A Nanobody Against a Plant C2 Domain, Mutation by Mutation

The target was a C2 domain-containing protein from Mesangiospermae, a large group of flowering plants; the sequence shown may be one domain of it.

Target: MVEFVGLIKVNVVRGTNLAIRDVVSSDPYVMLTLGHQSVKTRVIKSSLNPIWNESLLLSIPDSIPPLKLQVYDKDTFTTDDRMGEAEIDIQPLVCAAKAHESSGISEPMQLGRWLASEDNTLGKDSVISLVDGRVRQEMTLRLQNVERGELEIELECVPLSQ

Starting nanobody, numbered sequentially from its first residue: QVQLQESGGGLVQAGDSLRLSCAASGRSISDYYVGWFRQAPGKEREFVAASEAGELQRDSVKGRFTISRNNAKNTVYLQMNSLKPEDTAVYYCVAVDPDNWGGLVRPSYADYWGQGTQVTVSS

This is the structural model for those sequences.
Amino acid sequence: MVEFVGLIKVNVVRGTNLAIRDVVSSDPYVMLTLGHQSVKTRVIKSSLNPIWNESLLLSIPDSIPPLKLQVYDKDTFTTDDRMGEAEIDIQPLVCAAKAHESSGISEPMQLGRWLASEDNTLGKDSVISLVDGRVRQEMTLRLQNVERGELEIELECVPLSQ
Amino acid sequence: QVQLQESGGGLVQAGDSLRLSCAASGRSISDYYVGWFRQAPGKEREFVAASEAGELQRDSVKGRFTISRNNAKNTVYLQMNSLKPEDTAVYYCVAVDPDNWGGLVRPSYADYWGQGTQVTVSS
Repeated sequence: MVEFVGLIKVNVVRGTNLAIRDVVSSDPYVMLTLGHQSVKTRVIKSSLNPIWNESLLLSIPDSIPPLKLQVYDKDTFTTDDRMGEAEIDIQPLVCAAKAHESSGISEPMQLGRWLASEDNTLGKDSVISLVDGRVRQEMTLRLQNVERGELEIELECVPLSQ
Repeated sequence: QVQLQESGGGLVQAGDSLRLSCAASGRSISDYYVGWFRQAPGKEREFVAASEAGELQRDSVKGRFTISRNNAKNTVYLQMNSLKPEDTAVYYCVAVDPDNWGGLVRPSYADYWGQGTQVTVSS
């Protein structure tokens, strides 16, 4: 029997240069999956550079599965078209949040850095940091299985006490 | 300022069901995330259930407890089935500002608490 280890807030900030699925534009939304949970943003109509700035809250299973992000084009009369995807290892963020809870450190600091490379989906280096007593990670993701597009998100984790 | 008052606690036998209610006043409960904590004698307050993040529940109560809300009645509920002696505790309703979402799982972050209602489960 598997227990959860905390909450993660995912702020879906924006997409950039997204793929066209409706002649000259798209109606994008983002679906997040963590374990057996799925949540999605609102649809932004007719934009290839949507600004959602929309926060979605998920529980973190103790297996700490990858966070999957899928971008879709909303269609009224047909199945929604895929506009790319990314998968994120959230274990470093969760581990950093748990370690911070025991540390007593209140000053802003960097807790870790992940370099963008051909071997991962990062479009820019990503930093896990402590800001205002909260453990955060900003990420720019190159969308996969699609001809173009990036997704910018912000993650914040609060571990369960006890 | 939202004010919360729990009711529905009592003495029951193992295997029984109980429904806790949490009446909100002063503000609409629809403006908040909602959850339940409990505190057994001599123990720290612990998370029980929350309505956000996919209907989050502590594993020891999973499948037995159900959180719900009725925004029209400004009320939060906790349906507790198959009660066990280990469930004996004071149960607290909480309301959490969405900007302070960590309060759903961490008692020290939760600002709006009810007074608590005692649930006692005898074997």

Every structure and every outcome described here was computed, not measured, so experiments might show different effects on binding.

1. The first candidate changed the starting nanobody, which served as the baseline, at four positions: leucine 56 to tyrosine in CDR2, and asparagine 100 to aspartate, leucine 104 to phenylalanine and arginine 106 to histidine in CDR3. The predicted effect was strongly unfavorable for binding. In the baseline, binder Leu56 lay against the target's Phe4, Leu7 and Ser59, while Asn100 and Leu104 made only light contact, the former with Arg134 and the latter with Leu7 and Leu57. Arg106 did more: it formed a salt bridge with the target's Glu101, touched Val158 and hydrogen-bonded to the backbone of Pro159. The model could not place the new candidate reliably, so its replacement contacts cannot be read. One plausible factor is that histidine, usually neutral, was a weaker partner for Glu101, but four mutations came together and none can be singled out. The baseline stayed as it was.

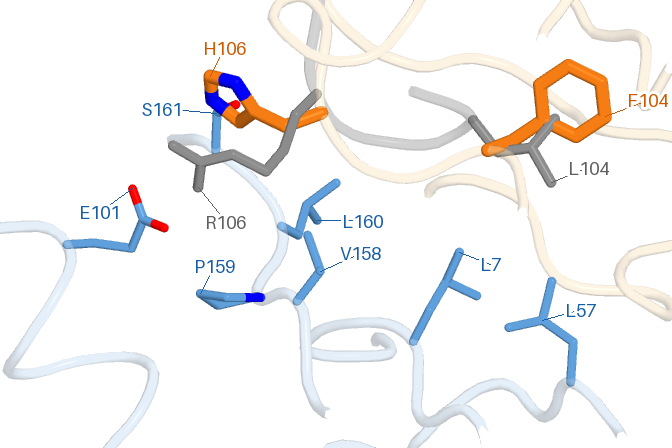
Close-up of arginine 106 to histidine and leucine 104 to phenylalanine, with the variant laid onto the earlier design's pose; the old side chains are gray, the new ones orange and the target's residues, including Glu101, Val158 and Leu7, blue. Each close-up shows one of several predicted models, with close polar atoms joined by dashes; the discussion ignores those that don't recur across predictions.

2. The second candidate carried alanine 53 to proline and glutamate 55 to glycine in CDR2, with glycine 102 to alanine in CDR3. Should the binder carry these three, the model said, its affinity for the target would rise, by a plain margin. Ala53 had touched the target's Leu57 and Leu58; Pro53 kept both and added Leu7 and Ser59. At position 102, a slight brush with Val158 became a steady contact once alanine supplied a methyl group. Residue 55 had no steady target contact before or after. There were small losses too: binder Leu56 no longer reached Leu7, Asp59 let go of Met1, and Trp101 let go of Cys157. The likely gain was extra nonpolar surface at 53 and 102, though the trial did not separate the two. All three mutations were carried forward into a new baseline.

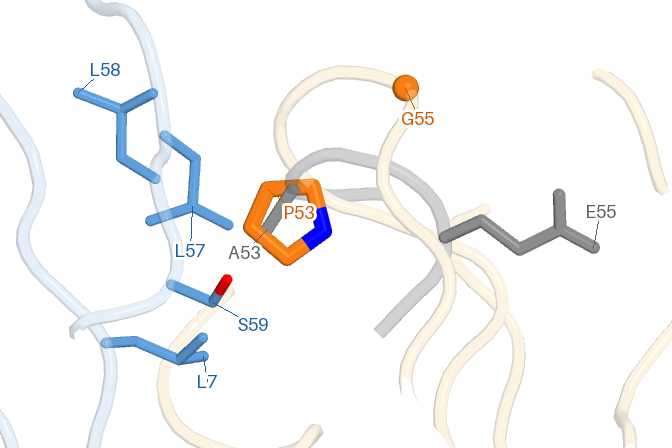
Close-up of alanine 53 to proline and glutamate 55 to glycine, with the target's Leu7, Leu57, Leu58 and Ser59.

3. Next came tyrosine 33 to tryptophan in CDR1 together with valine 105 to tyrosine in CDR3. The pair was predicted to be a setback, and a large one. Tyr33 had rested on the target's Leu57, and Val105 had sat among Phe4, Leu7 and Leu160. With both side chains enlarged, the model gave no trustworthy placement. Perhaps the nonpolar surroundings of residue 105 had no room for a ring as large as tyrosine's, but the tryptophan at 33 could equally have been responsible. Neither mutation was kept.

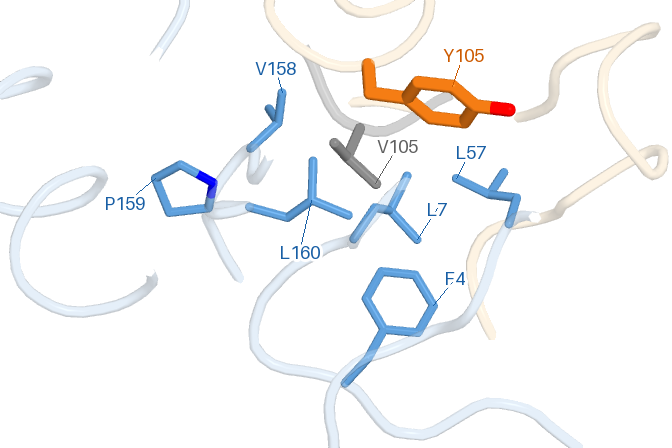
Close-up of valine 105 to tyrosine, with the target's Phe4, Leu7, Leu57, Val158, Pro159 and Leu160.

4. The fourth candidate made a single mutation, leucine 104 to asparagine in CDR3. The variant's predicted affinity for the target decreased sharply. In the baseline, Leu104 had one steady contact, the target's Leu7. Asparagine is about the same size but polar, so it was probably a poor neighbor for that nonpolar side chain. The binder's position on the target became uncertain in the model, which leaves the new contacts unknown. Because nothing else changed, the predicted loss belongs to this mutation alone. The baseline kept Leu104.

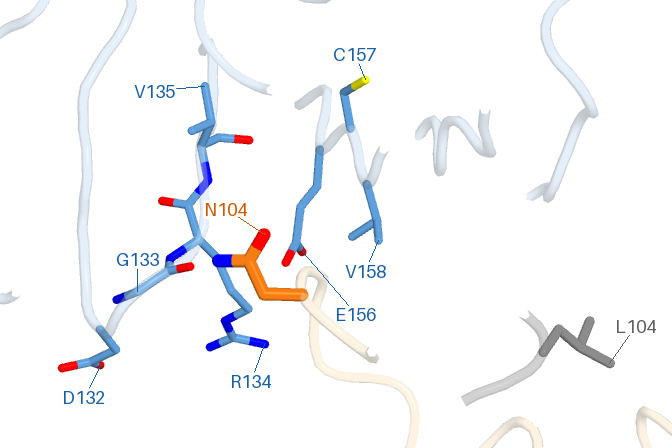
Close-up of leucine 104 to asparagine, with the variant laid onto the earlier design's pose and the target's Arg134, Val135, Glu156, Cys157 and Val158 among the residues drawn.

5. Valine 105 to isoleucine and arginine 106 to lysine, neighbors in CDR3, were tried together; binding to the target rose, per the model, by a plain margin. Ile105 kept the target's Phe4, Leu7 and Leu160 and added Gly6 and Val158. Lys106 preserved the salt bridge with Glu101 and the contact with Val158, while gaining hydrogen bonds to Ser161 and to the backbone of Pro159. Elsewhere, binder Asp59 touched Met1 again. The extra carbon of isoleucine probably filled the nonpolar surroundings better, while lysine retained the needed positive charge; how much each contributed is unknown. Both mutations joined the baseline.

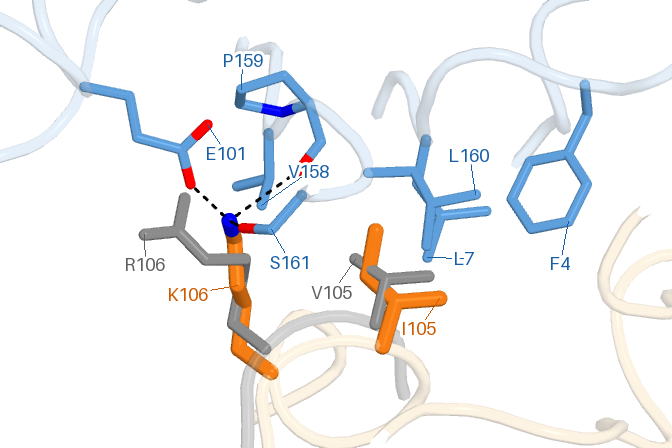
Close-up of valine 105 to isoleucine and arginine 106 to lysine, with the target's Phe4, Leu7, Glu101, Val158, Pro159, Leu160 and Ser161.

6. Valine 34 to methionine, in CDR1, was tested alone. Predicted binding affinity following this mutation turned out essentially unchanged. Neither Val34 nor Met34 had a steady contact with the target, which fits a neutral result: one nonpolar side chain replaced another away from the interface. The only recorded shift was that binder Lys106 also came to rest against Pro159. With no advantage to show, the mutation was not carried forward.

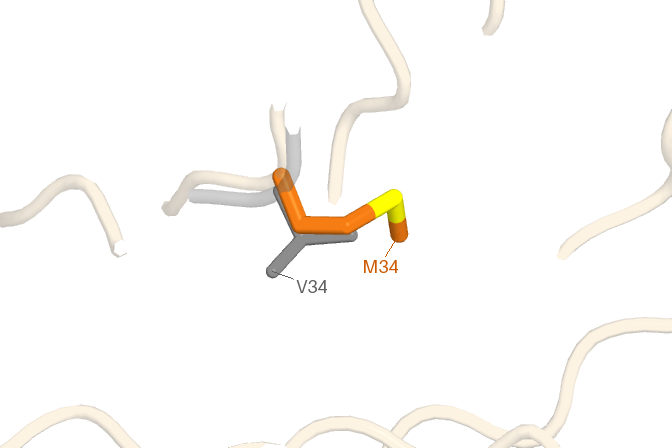
Close-up of valine 34 to methionine, where no target residue is close enough to be drawn.

7. This candidate combined leucine 104 to glutamate with isoleucine 105 to leucine, both in CDR3. The predicted effect was strongly unfavorable for binding. Leu104 had been in contact with the target's Leu7, and Ile105 with Phe4, Gly6, Leu7, Val158 and Leu160. No dependable pose emerged for the variant. A charged glutamate facing nonpolar Leu7 is the likelier culprit, in line with the failure of polar asparagine at the same position, but the change at 105 cannot be cleared. Both positions reverted.

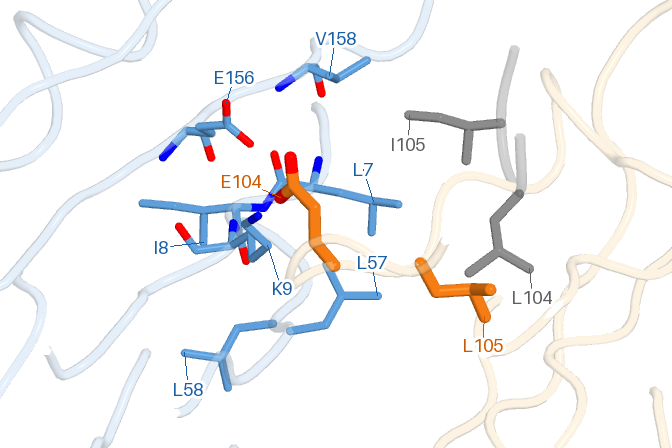
Close-up of isoleucine 105 to leucine and leucine 104 to glutamate, with the variant laid onto the earlier design's pose and the target's Leu7, Lys9, Leu57, Glu156 and Val158 among the residues drawn.

8. The eighth candidate paired two CDR2 mutations, leucine 56 to isoleucine and aspartate 59 to glutamate, with tryptophan 101 to arginine in CDR3. Should the binder carry all three, its affinity for the target was predicted to fall a long way. Trp101 had the broadest contact of these residues, spanning the target's Leu7, Lys9, Leu57, Glu156 and Val158. Leu56 touched Phe4 and Ser59, and Asp59 touched Met1 while its negative charge sat near that of Glu3. The variant's pose could not be trusted. Replacing a large aromatic surface with a charged chain probably cost the most, though that remains a guess with three mutations together. The baseline was unchanged.

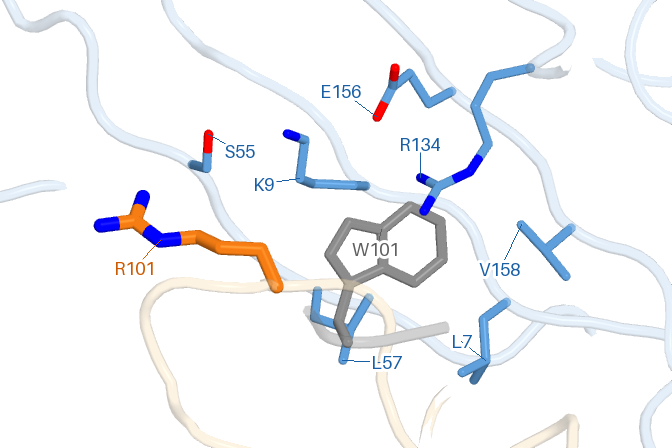
Close-up of tryptophan 101 to arginine, with the variant laid onto the earlier design's pose and the target's Leu7, Lys9, Leu57, Arg134, Glu156 and Val158 among the residues drawn.

9. Here isoleucine 105 became tyrosine and lysine 106 became asparagine, both in CDR3. The combination was predicted to be a severe setback. The baseline's Ile105 was surrounded by the target's Phe4, Gly6, Leu7, Val158 and Leu160, and its Lys106 held the salt bridge with Glu101 plus hydrogen bonds to Ser161 and the Pro159 backbone. Asparagine has no charge, so it could not have kept that salt bridge. Tyrosine at 105 had also appeared in an earlier failure, again with a companion, so blame stays shared. The model settled on no reliable arrangement, and neither mutation was retained.

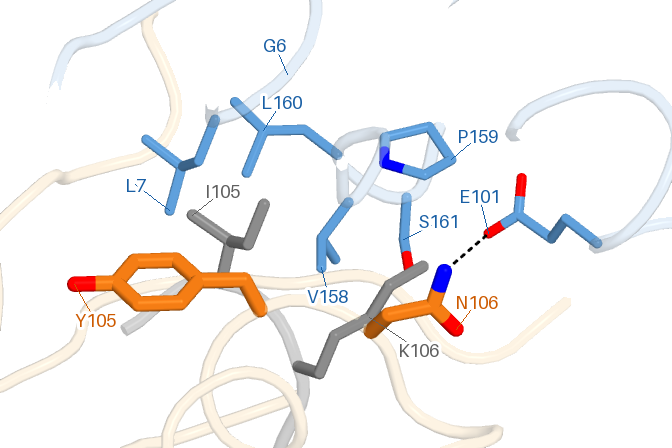
Close-up of isoleucine 105 to tyrosine and lysine 106 to asparagine, with the target's Gly6, Leu7, Glu101, Val158, Pro159, Leu160 and Ser161.

10. Three loops changed at once: tyrosine 33 to leucine in CDR1, proline 53 to phenylalanine in CDR2 and leucine 104 to asparagine in CDR3. The variant's predicted affinity for the target decreased greatly. Tyr33 had met the target's Leu57, Pro53 had met Leu7, Leu57, Leu58 and Ser59, and Leu104 had met Leu7. The new placement was too uncertain to interpret. Polar Asn104 had already failed alone in an earlier baseline and may be enough to explain the loss, so this candidate says little about Leu33 or Phe53. All three were dropped.

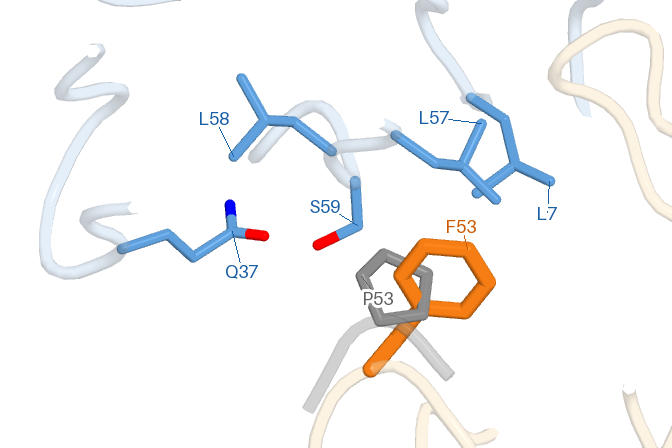
Close-up of proline 53 to phenylalanine, with the variant laid onto the earlier design's pose and the target's Leu7, Gln37, Leu57, Leu58 and Ser59.

11. Glutamine 57 to tyrosine in CDR2 was tried with proline 98 to lysine, asparagine 100 to aspartate and isoleucine 105 to valine in CDR3; binding to the target dropped, per the model, by a plain margin. This pose was readable. Val105 kept the target's Leu7 and Leu160 but lost Phe4, Gly6 and Val158, as might be expected from a smaller side chain. Binder Leu104 also lost its steady hold on Leu7, while Lys106 gained Pro159. Residue 57 still only grazed Phe4, residue 100 still only grazed Arg134, and residue 98 had no steady contact either way. The shrinkage at 105 is the clearest clue, not proof. The baseline stood.

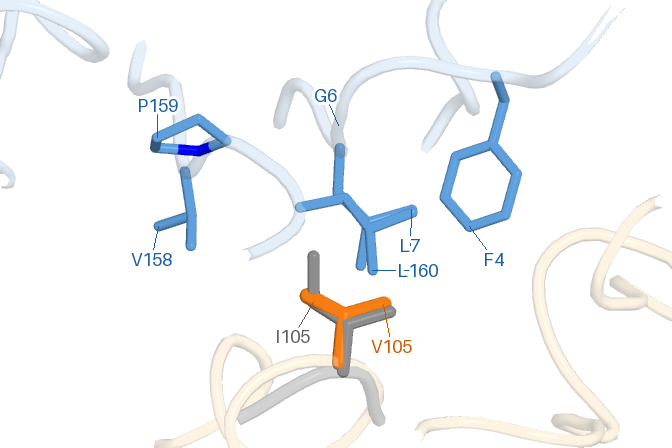
Close-up of isoleucine 105 to valine, with the target's Phe4, Gly6, Leu7, Val158, Pro159 and Leu160.

12. The next set was valine 34 to methionine in CDR1 with asparagine 100 to aspartate, isoleucine 105 to valine and aspartate 111 to asparagine in CDR3. Predicted binding affinity following these mutations turned out plainly lower. Val105 again covered less of the target than Ile105, keeping Phe4, Leu7 and Leu160 but losing Gly6 and Val158. Binder Asp59 lost Met1, and residue 100 lost its faint touch on Arg134. Residues 34 and 111 had no steady contact before or after, and methionine 34 had been neutral alone. The smaller side chain at 105 was again a likely contributor. Nothing was carried forward.

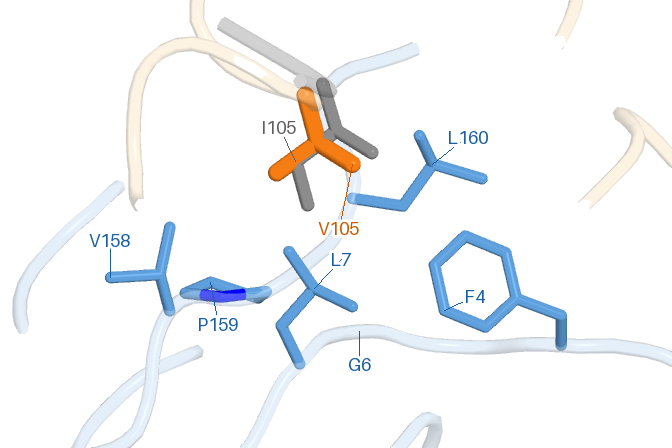
Close-up of isoleucine 105 to valine, with the target's Phe4, Gly6, Leu7, Val158, Pro159 and Leu160.

13. This candidate had tyrosine 33 to phenylalanine in CDR1, and alanine 102 to glycine and lysine 106 to threonine in CDR3. The predicted effect was unfavorable for binding, by a plain margin. The model moved the binder to a different pose. Phe33 touched the target's Leu115 instead of Leu57; Gly102 gave up Val158, and its backbone hydrogen-bonded to Trp114 and Asn120; Thr106 met Gly112. Gone were the Lys106 salt bridge with Glu101 and its hydrogen bonds near Pro159 and Ser161. Losing that positive charge may have weakened the binder's preference for the original site, but the three mutations were not separated. The baseline remained in place.

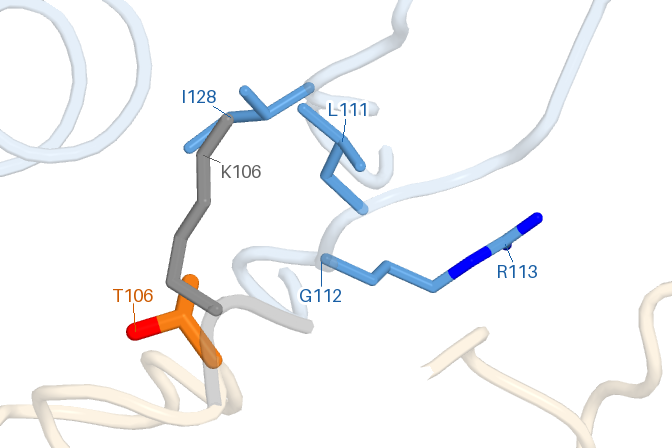
Close-up of lysine 106 to threonine, with the old binder laid onto the new pose and the target's Leu111, Gly112, Arg113 and Ile128.

14. Leucine 104 to isoleucine, in CDR3, was made alone. Should the binder carry it, its affinity for the target was predicted to rise, by a plain margin. Both the old and the new side chain touched the target's Leu7, so the listed contacts do not explain the gain. They do show that a nonpolar side chain of the same size, branched differently, was compatible with this spot. Ile104 entered the baseline.

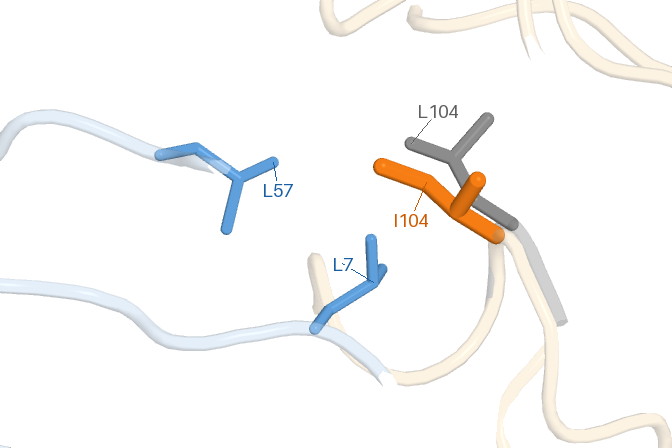
Close-up of leucine 104 to isoleucine, with the target's Leu7 and Leu57.

15. The last candidate changed glycine 55 to glutamine and aspartate 59 to serine in CDR2, and asparagine 100 to aspartate and aspartate 111 to asparagine in CDR3. The set was predicted to be a plain improvement. Asp59 had been touching the target's Glu3, negative against negative. Ser59 kept the contact without the charge, so relief of that repulsion is a reasonable inference. The other three positions had no steady target contact before or after, and their share of the gain is unknown. All four mutations were carried forward.

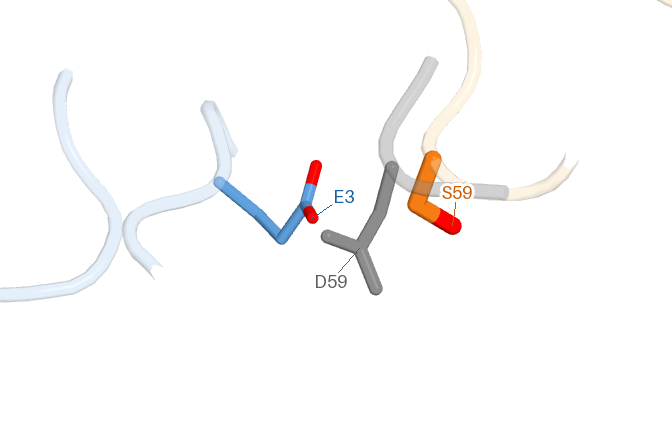
Close-up of aspartate 59 to serine, with the target's Glu3.

This last candidate was the best design overall, predicted to bind far better than the starting nanobody.

Final design: QVQLQESGGGLVQAGDSLRLSCAASGRSISDYYVGWFRQAPGKEREFVAASEPGQLQRSSVKGRFTISRNNAKNTVYLQMNSLKPEDTAVYYCVAVDPDDWAGIIKPSYANYWGQGTQVTVSS

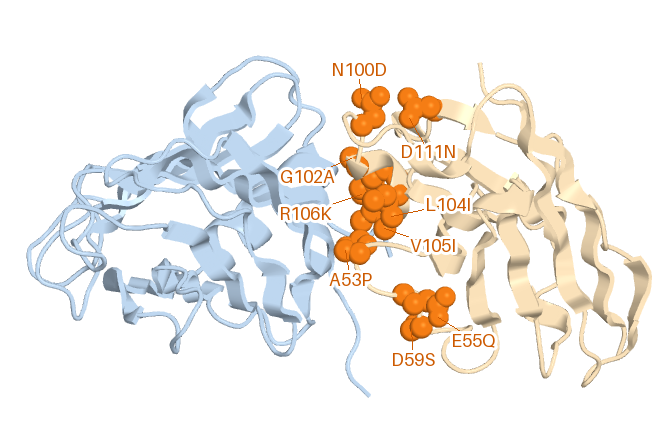
The whole final complex, with the target pale blue, the binder pale orange and the side chains that differ from the start shown as orange spheres.

Taken together, the predictions favor a binder that covers the target's nonpolar patch and places a positive charge beside it. Position 105 is central: isoleucine reached Phe4, Gly6, Leu7, Val158 and Leu160, valine covered less, and tyrosine failed twice, though always in company. Position 104, against Leu7, favors a nonpolar, branched side chain. Isoleucine surpassed leucine there, asparagine failed alone, and glutamate failed alongside another mutation.

Position 106 favors lysine, which pairs with Glu101 and hydrogen-bonds to Ser161 and the Pro159 backbone. Histidine, asparagine and threonine all appeared in losing sets. Tryptophan 101 offers a broad aromatic surface to Leu7, Leu57 and Val158 and is best kept, although its one replacement, arginine, was never tested alone. Tyrosine 33, on Leu57, also looks worth keeping, with the same doubt. Proline 53 and alanine 102 add modest nonpolar contact and arrived together in a winning set. Leucine 56, on Phe4 and Ser59, has no proven substitute.

Near Glu3, the predictions favor a small uncharged residue such as serine 59 over an acidic one, though that change was not isolated. Above all, they advise against polar or charged side chains facing Leu7, and against giving up the positive charge opposite Glu101.